# Shaping a minibinder against a histidine kinase

How do you cover an oily patch of protein when charged side chains line its rim? A binder has to shield the nonpolar groups from water while leaving nearby charges solvated or paired. That is the problem posed by a helical surface on this target, a histidine kinase from Paracoccaceae.

The target sequence, possibly a single domain of the protein: MIDWTRVLELREEVGQSEFAPVLELFMDEVEEIVMRLSRDDPAKLARDLHFLKGSAWNLGFAEFGALCQSSETQTLRGQLAEISIKQIISCYSRSKQLFMRDLARMVDDREGGQAGVA

The starting 64-residue minibinder: SEEEKREYRRYKLKALLLMFMGQYKQFLRALEKATSPEEIEEAKKDFEEFLEMLEEMLEEVEKQ

Computed backbone of the complex, before any changes:
């Protein structure tokens, strides 16, 4: 589930003309971290999950953020066997798919035809 | 090209700023919900740990 209220706040903070290129780079940074997740170094895994949790909130990826939070907690408690990197990647991929599918509709429709104003 | 590199760097810096502003808002919300000194300290630690990763990312941009 995507928190579209948060996504609209994000666009307002960046400005309409720069939203797409800035968002693309934001997503690139997040995806790079997702694709490097590993249980090999628990301290690094905890740091990466902490960052992904904050980034998920910024993108409105509520379900992904919750999974990152619970996985970070499990990592800090030494409960690595309970963490599925595959599940985390799948959750991210689903969140991104929903986000990209609806992005233009949710952003442009919520503006209510801003052509005459901006 | 050098123009493309400068534009990439500019947008990259804006993305990092956006990450910061989002986390600052989350920090303020956590402070509003905190009911104990322990929860306040946890909120500060969470924010500071996120900022450490942003600082590392900023240093990489400065090297470009």
């Amino acid at each position: 589930m995507i928190d579209w209220t948060r996504v609209l706040e994000l666009r307002e903070e960046v400005g309409q003309s720069e939203f797409a290129p800035v968002l693309e780079l934001f997503m690139d940074e997040v995806e790079e971290i997702v694709m490097r997740l590993s249980r090999d170094d628990p301290a690094k895994l905890a740091r990466d999950l902490h960052f992904l949790k904050g980034s998920a909130w910024n993108l409105g990826f509520a379900e992904f953020g919750a999974l990152c939070q619970s996985s970070e907690t499990q990592t800090l408690r030494g409960q690595l066997a309970e963490i599925s990197i595959k599940q985390i990647i799948s959750c991210y991929s689903r969140s991104k798919q929903l986000f990209m599918r609806d992005l233009a509709r949710m952003v442009d429709d919520r503006e209510g035809g801003q052509a005459g104003v901006a | 090209s050098e123009e493309e590199k400068r534009e990439y760097r500019r947008y990259k810096l804006k993305a990092l700023l956006l990450m910061f502003m989002g986390q600052y808002k989350q920090f303020l919300r956590a402070l509003e919900k905190a009911t104990s000194p322990e929860e306040i300290e946890e909120a500060k630690k969470d924010f500071e740990e996120f900022l450490e990763m942003l600082e590392e990312m900023l240093e990489e941009v400065e090297k470009q």

Every structure and binding outcome here comes from computation rather than experiment. At each step, a script mutates the best design so far, called the incumbent. Target residues are marked as such, and all others belong to the binder.

## Charged and polar edges

Problem: In helix 1, Y11 rests against target E18, P21 and V22, while K14 touches target V22 and forms a salt bridge with target E18. What does Y11->M + K14->H do?

Solution: Computed binding goes down, and no reliable pose emerges. Histidine is mostly uncharged, so a lost salt bridge is plausible, though either mutation could be responsible.

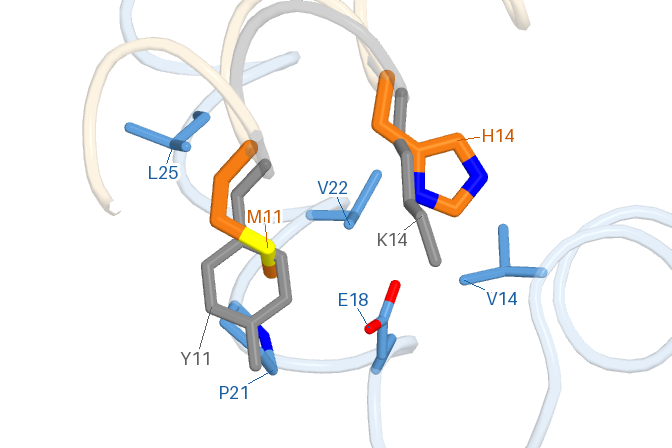
Y11->M + K14->H near target E18, P21 and V22, with old side chains gray, new ones orange and target residues blue. In every panel, a dashed line is a polar contact in that particular model; the discussion ignores those that don't recur across predictions.

Problem: Q26 in helix 1 lies against target W57 and hydrogen-bonds to it, while E56 in helix 2 pairs with target R47. What follows from Q26->M + E56->K?

Solution: The pair is expected to reduce affinity. The new contacts are uncertain, but lysine would put a positive charge near the target's arginine.

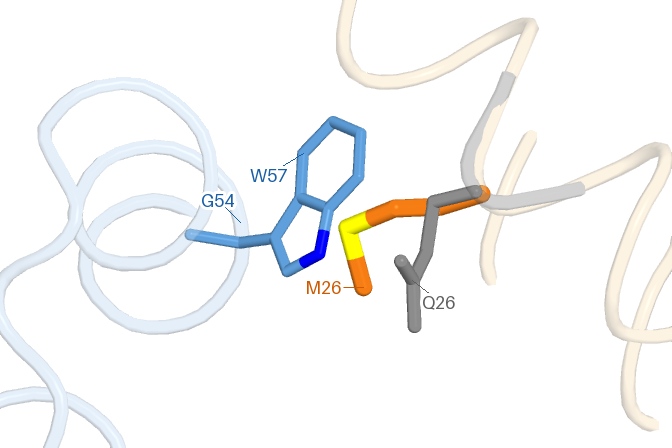
Q26->M beside target G54 and W57.

## Around the target's phenylalanines

Problem: In helix 2, E49 sits near the like charge of target E72, and M53 covers target R47 and F51. How does E49->Y + M53->D fare?

Solution: It is predicted to diminish binding. Y49 reaches target R47, but D53 loses methionine's packing and lands near target D48, probably trading one repulsion for another.

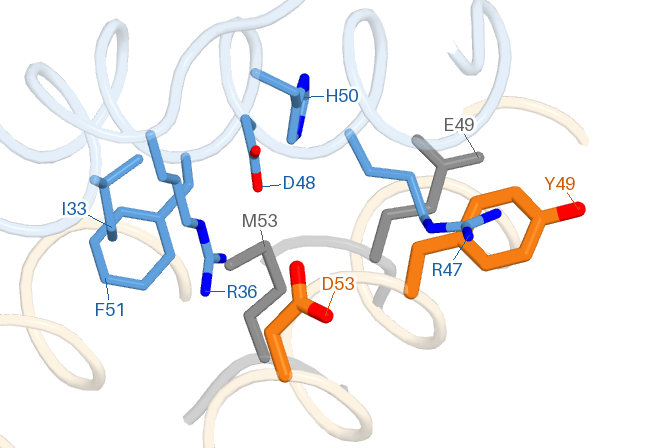
E49->Y + M53->D among target R47, D48, H50 and F51.

Problem: In helix 1, A15 touches target F26, and R29 grazes target W57. What comes of A15->I + R29->L?

Solution: Computed binding drops sharply, leaving no dependable pose. Isoleucine branches close to the backbone and may fit poorly here, but its effect is not isolated.

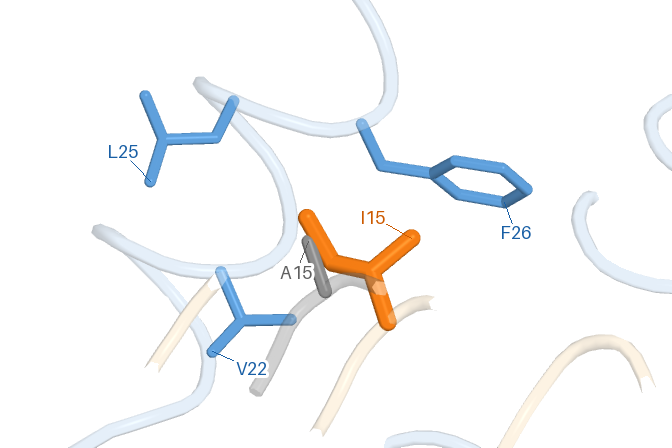
A15->I near target V22, L25 and F26.

Problem: A15 meets target F26, while F50 in helix 2 lies over target F51 and G54. What about A15->L + F50->Y?

Solution: Predicted binding is about the same, so the incumbent stays. L15 contacts target V22, L25 and F26, and Y50 adds a hydrogen bond to target S55. Extra contacts alone do not guarantee a gain.

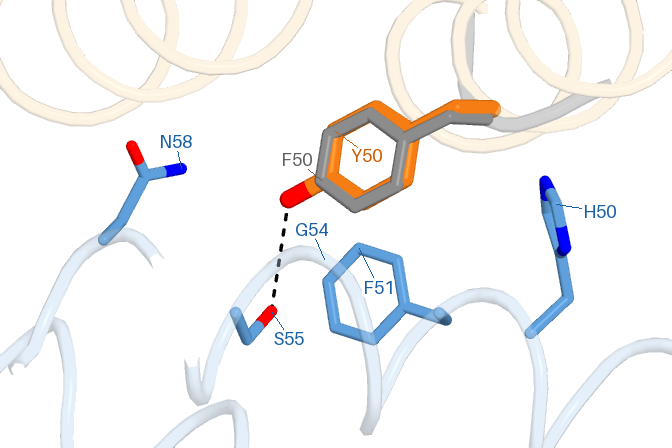
F50->Y near target F51, G54 and S55.

## Where both helices meet the target

Problem: K12 in helix 1 touches target L25 and forms a salt bridge with target E29. In helix 2, D46 meets target H50 through packing and a backbone hydrogen bond, and L54 touches target F51. What does K12->L + D46->L + L54->E do?

Solution: It is expected to reduce affinity greatly. The pose is unresolved, but removing a charge pair and placing an acid beside an aromatic ring could both hurt.

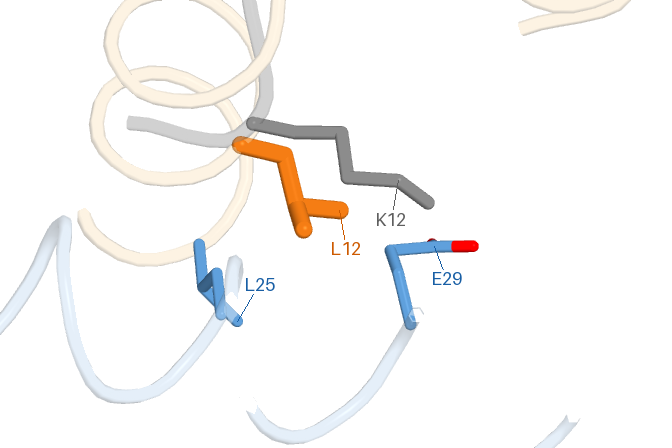
K12->L, overlaid on the earlier design's pose, near target L25 and E29.

Problem: E49 neighbors target E72, and E56 pairs with target R47. How does E49->Y + E56->Y turn out?

Solution: Computed binding falls steeply, with no trustworthy placement. Losing the salt bridge may contribute, as may fitting in two large rings.

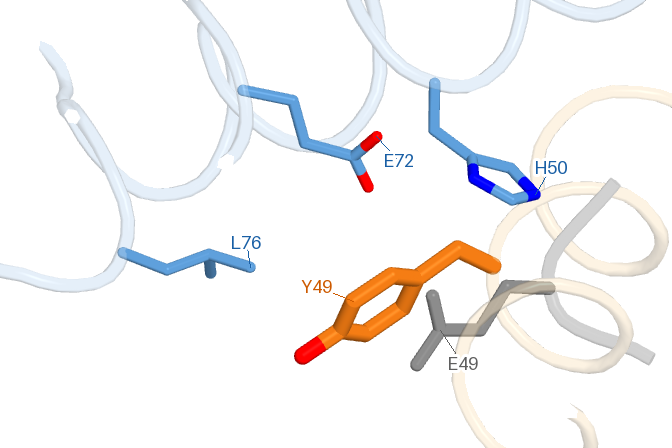
E49->Y near target H50, E72 and L76.

Problem: M19 in helix 1 nestles among target F26, E29 and F51, with a backbone hydrogen bond to target N58. L54 also touches target F51, and E56 pairs with target R47. What follows from M19->R + L54->Y + E56->D?

Solution: The trio is predicted to destabilize the complex severely. Its geometry is uncertain, though burying arginine between phenylalanines is a likely cost.

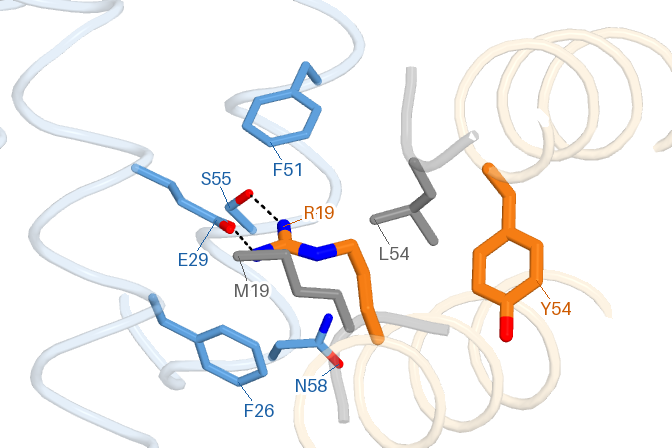
M19->R + L54->Y near target F26, E29 and F51.

Problem: K12 contacts target L25 and E29, F50 covers target F51 and G54, and M57 in helix 2 also meets target F51. What about K12->N + F50->I + M57->I?

Solution: Expected affinity is far lower, and the binder cannot be placed reliably. The loss of lysine's charge or phenylalanine's broad face may be the cause.

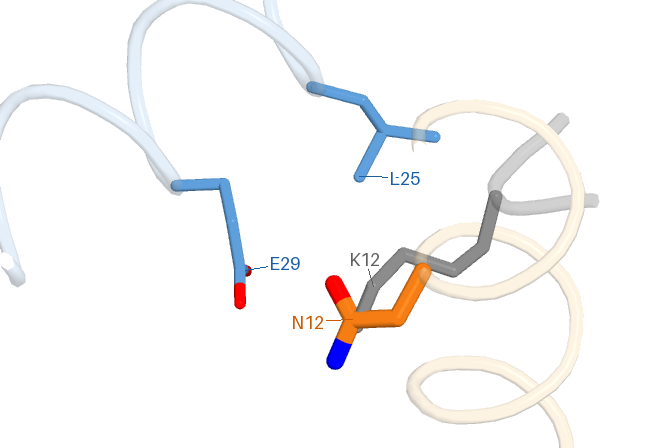
K12->N beside target L25 and E29.

## The aromatic patch and its neighbors

Problem: E49 lies near target E72, while M53 leans on target R47 and F51. What does E49->L + M53->T do?

Solution: It is predicted to boost binding and becomes the incumbent. L49 settles against target R47 and H50, and T53 keeps contact with target F51. The pair plausibly relieves a repulsion without creating another, as aspartate at 53 appeared to do.

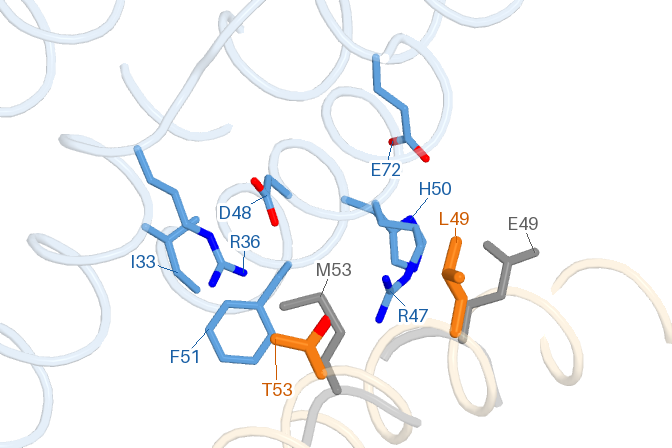
E49->L + M53->T among target R47, H50, F51 and E72.

Problem: K12 pairs with target E29, A15 now touches target L25 and F26, and E60 in helix 2 lies near target E29 and E32. How does K12->Y + A15->E + E60->Q fare?

Solution: Computed binding goes down sharply, without a credible pose. Any relief at position 60 is probably outweighed by a lost salt bridge and an acid in oily surroundings.

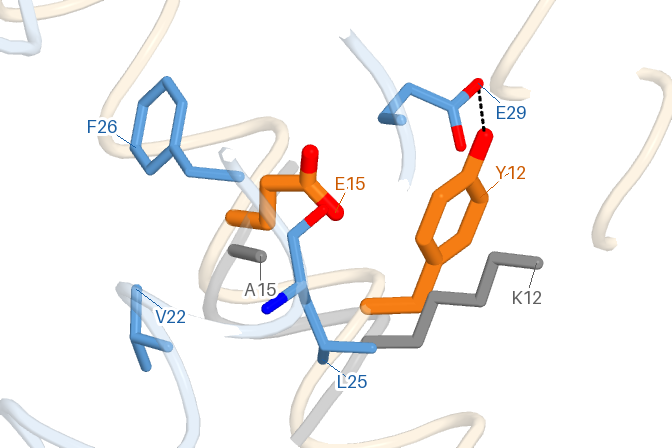
K12->Y + A15->E near target L25, F26 and E29.

Problem: F50 still lies over target F51 and G54. What does F50->Y do alone?

Solution: This mutation is expected to enhance affinity and is carried forward. Y50 preserves the packing and hydrogen-bonds to target S55, the likely source of the gain. Earlier, A15->L or the different neighbors at 49 and 53 may have masked the benefit.

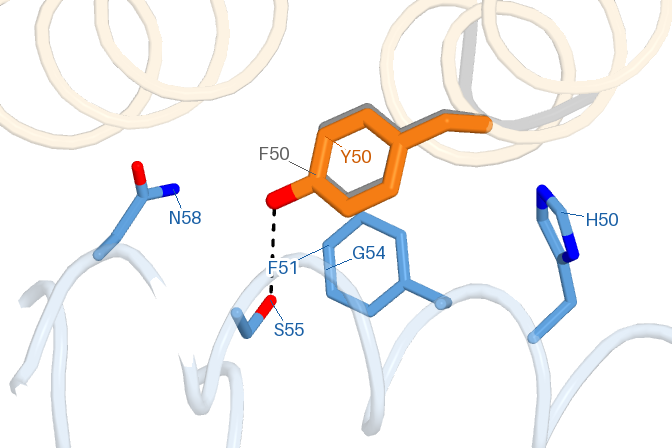
F50->Y beside target F51, G54 and S55.

Problem: Y11 contacts target E18, P21 and V22, A15 meets target L25 and F26, and Q26 rests on target W57. What comes of Y11->L + A15->L + Q26->F?

Solution: Computed binding holds roughly level, and the incumbent stays. L15 and F26 keep their predecessors' partners, while L11 only brushes the target. Since leucine is tolerated again at 15, size alone seems unlikely to explain the isoleucine result.

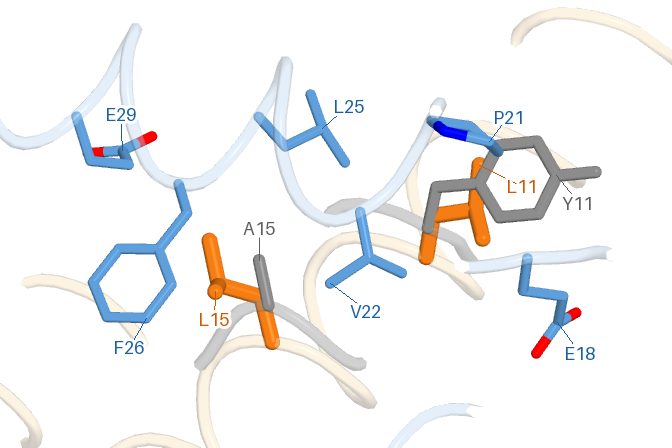
Y11->L + A15->L near target E18, V22, L25 and F26.

Problem: K12 pairs with target E29, while Y50 covers target F51 and G54 and hydrogen-bonds to target S55. What follows from K12->Q + Y50->F?

Solution: The change is predicted to diminish binding. Q12 touches target L25 and F50 keeps the ring contacts, but the salt bridge and hydrogen bond are gone. Both losses may matter.

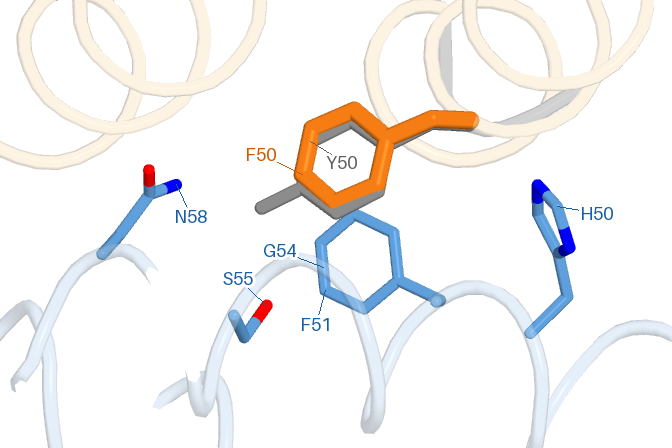
Y50->F near target F51, G54 and S55.

## The flanks of the interface

Problem: Y11 lies against target E18, P21 and V22. L18, also in helix 1, contacts target L10, E13, V14 and F26, and M57 now meets target E29, I33 and F51. What does Y11->L + L18->V + M57->I do?

Solution: The combination is predicted to stabilize the complex and becomes the incumbent. L11 touches target E18, V18 touches target F26, and I57 meets target E29 and F51. Backbone-mediated hydrogen bonds now link V18 to target N58 and K14 to target V14. More compact side chains may let the helices seat better, though no single mutation can take the credit.

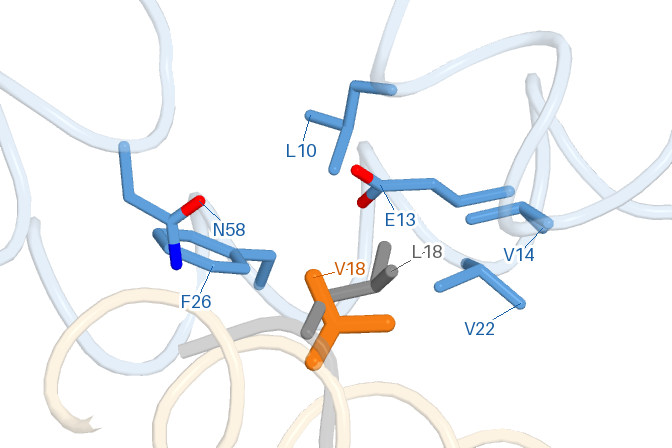
L18->V near target V14, F26 and N58.

Problem: E42 in helix 2 has no lasting contact with the target. How does E42->Q fare?

Solution: Expected affinity is essentially unchanged, and the mutation is not kept. Q42 also finds no steady partner, which probably explains the result, although L11 loses its contact with target E18.

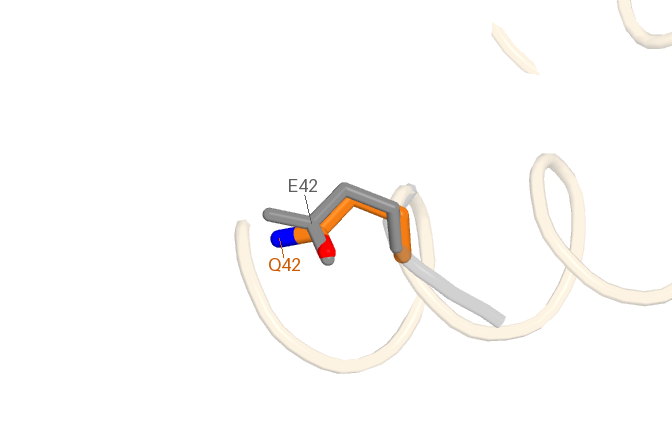
E42->Q, with no target residue near enough to draw.

Problem: K14 pairs with target E18, touches target V22 and hydrogen-bonds to the backbone of target V14. Its helix 1 neighbors L17 and M21 lack steady target contacts. What about K14->I + L17->R + M21->R?

Solution: Computed binding hardly moves, so the incumbent stays. I14 retains only the contact with target V22, and neither arginine engages the target consistently. The polar contacts of K14 seem dispensable in this combination.

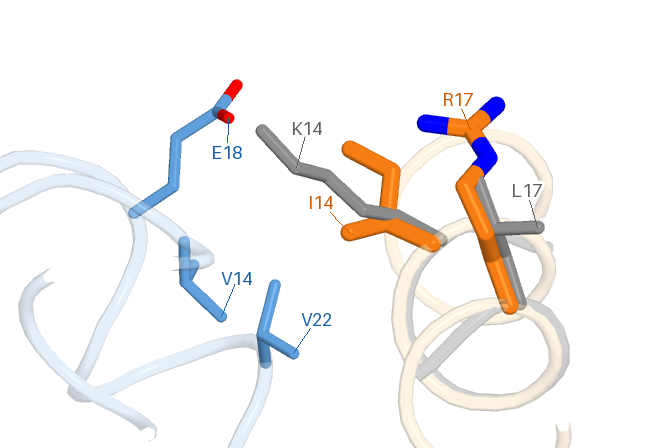
K14->I + L17->R near target V14, E18 and V22.

## The whole interface

The best design carries Y11->L + L18->V + E49->L + F50->Y + M53->T + M57->I. Its predicted binding is far better than that of the starting design, and its interface is modelled with confidence.

Its sequence: SEEEKREYRRLKLKALLVMFMGQYKQFLRALEKATSPEEIEEAKKDFELYLETLEEILEEVEKQ

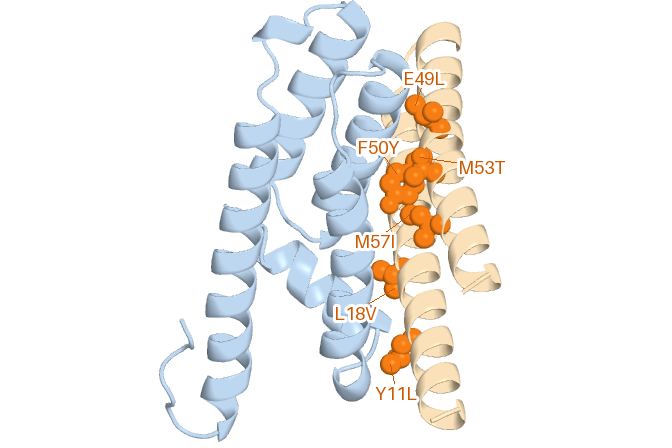
The final complex, with the target pale blue, the binder pale orange and side chains that differ from the start as orange spheres.

The predictions favor an uncharged center over target F26 and F51, built from A15, V18, M19, Y50, T53 and I57. The clearest single preference is tyrosine at 50, whose ring covers target F51 and G54 while it hydrogen-bonds to target S55. Leucine at 11 and 49 and compact side chains at 18, 53 and 57 are supported only in combination.

Around that center, the favored design keeps K12 paired with target E29 and E56 with target R47. R10 and K14 face target E18, while Q23, Q26 and D46 meet target G54, W57 and H50, respectively. The predictions argue against charges at 15, 19, 53 or 54 and against giving up the salt bridges at 12 and 56, although each of these warnings rests on steps with several mutations.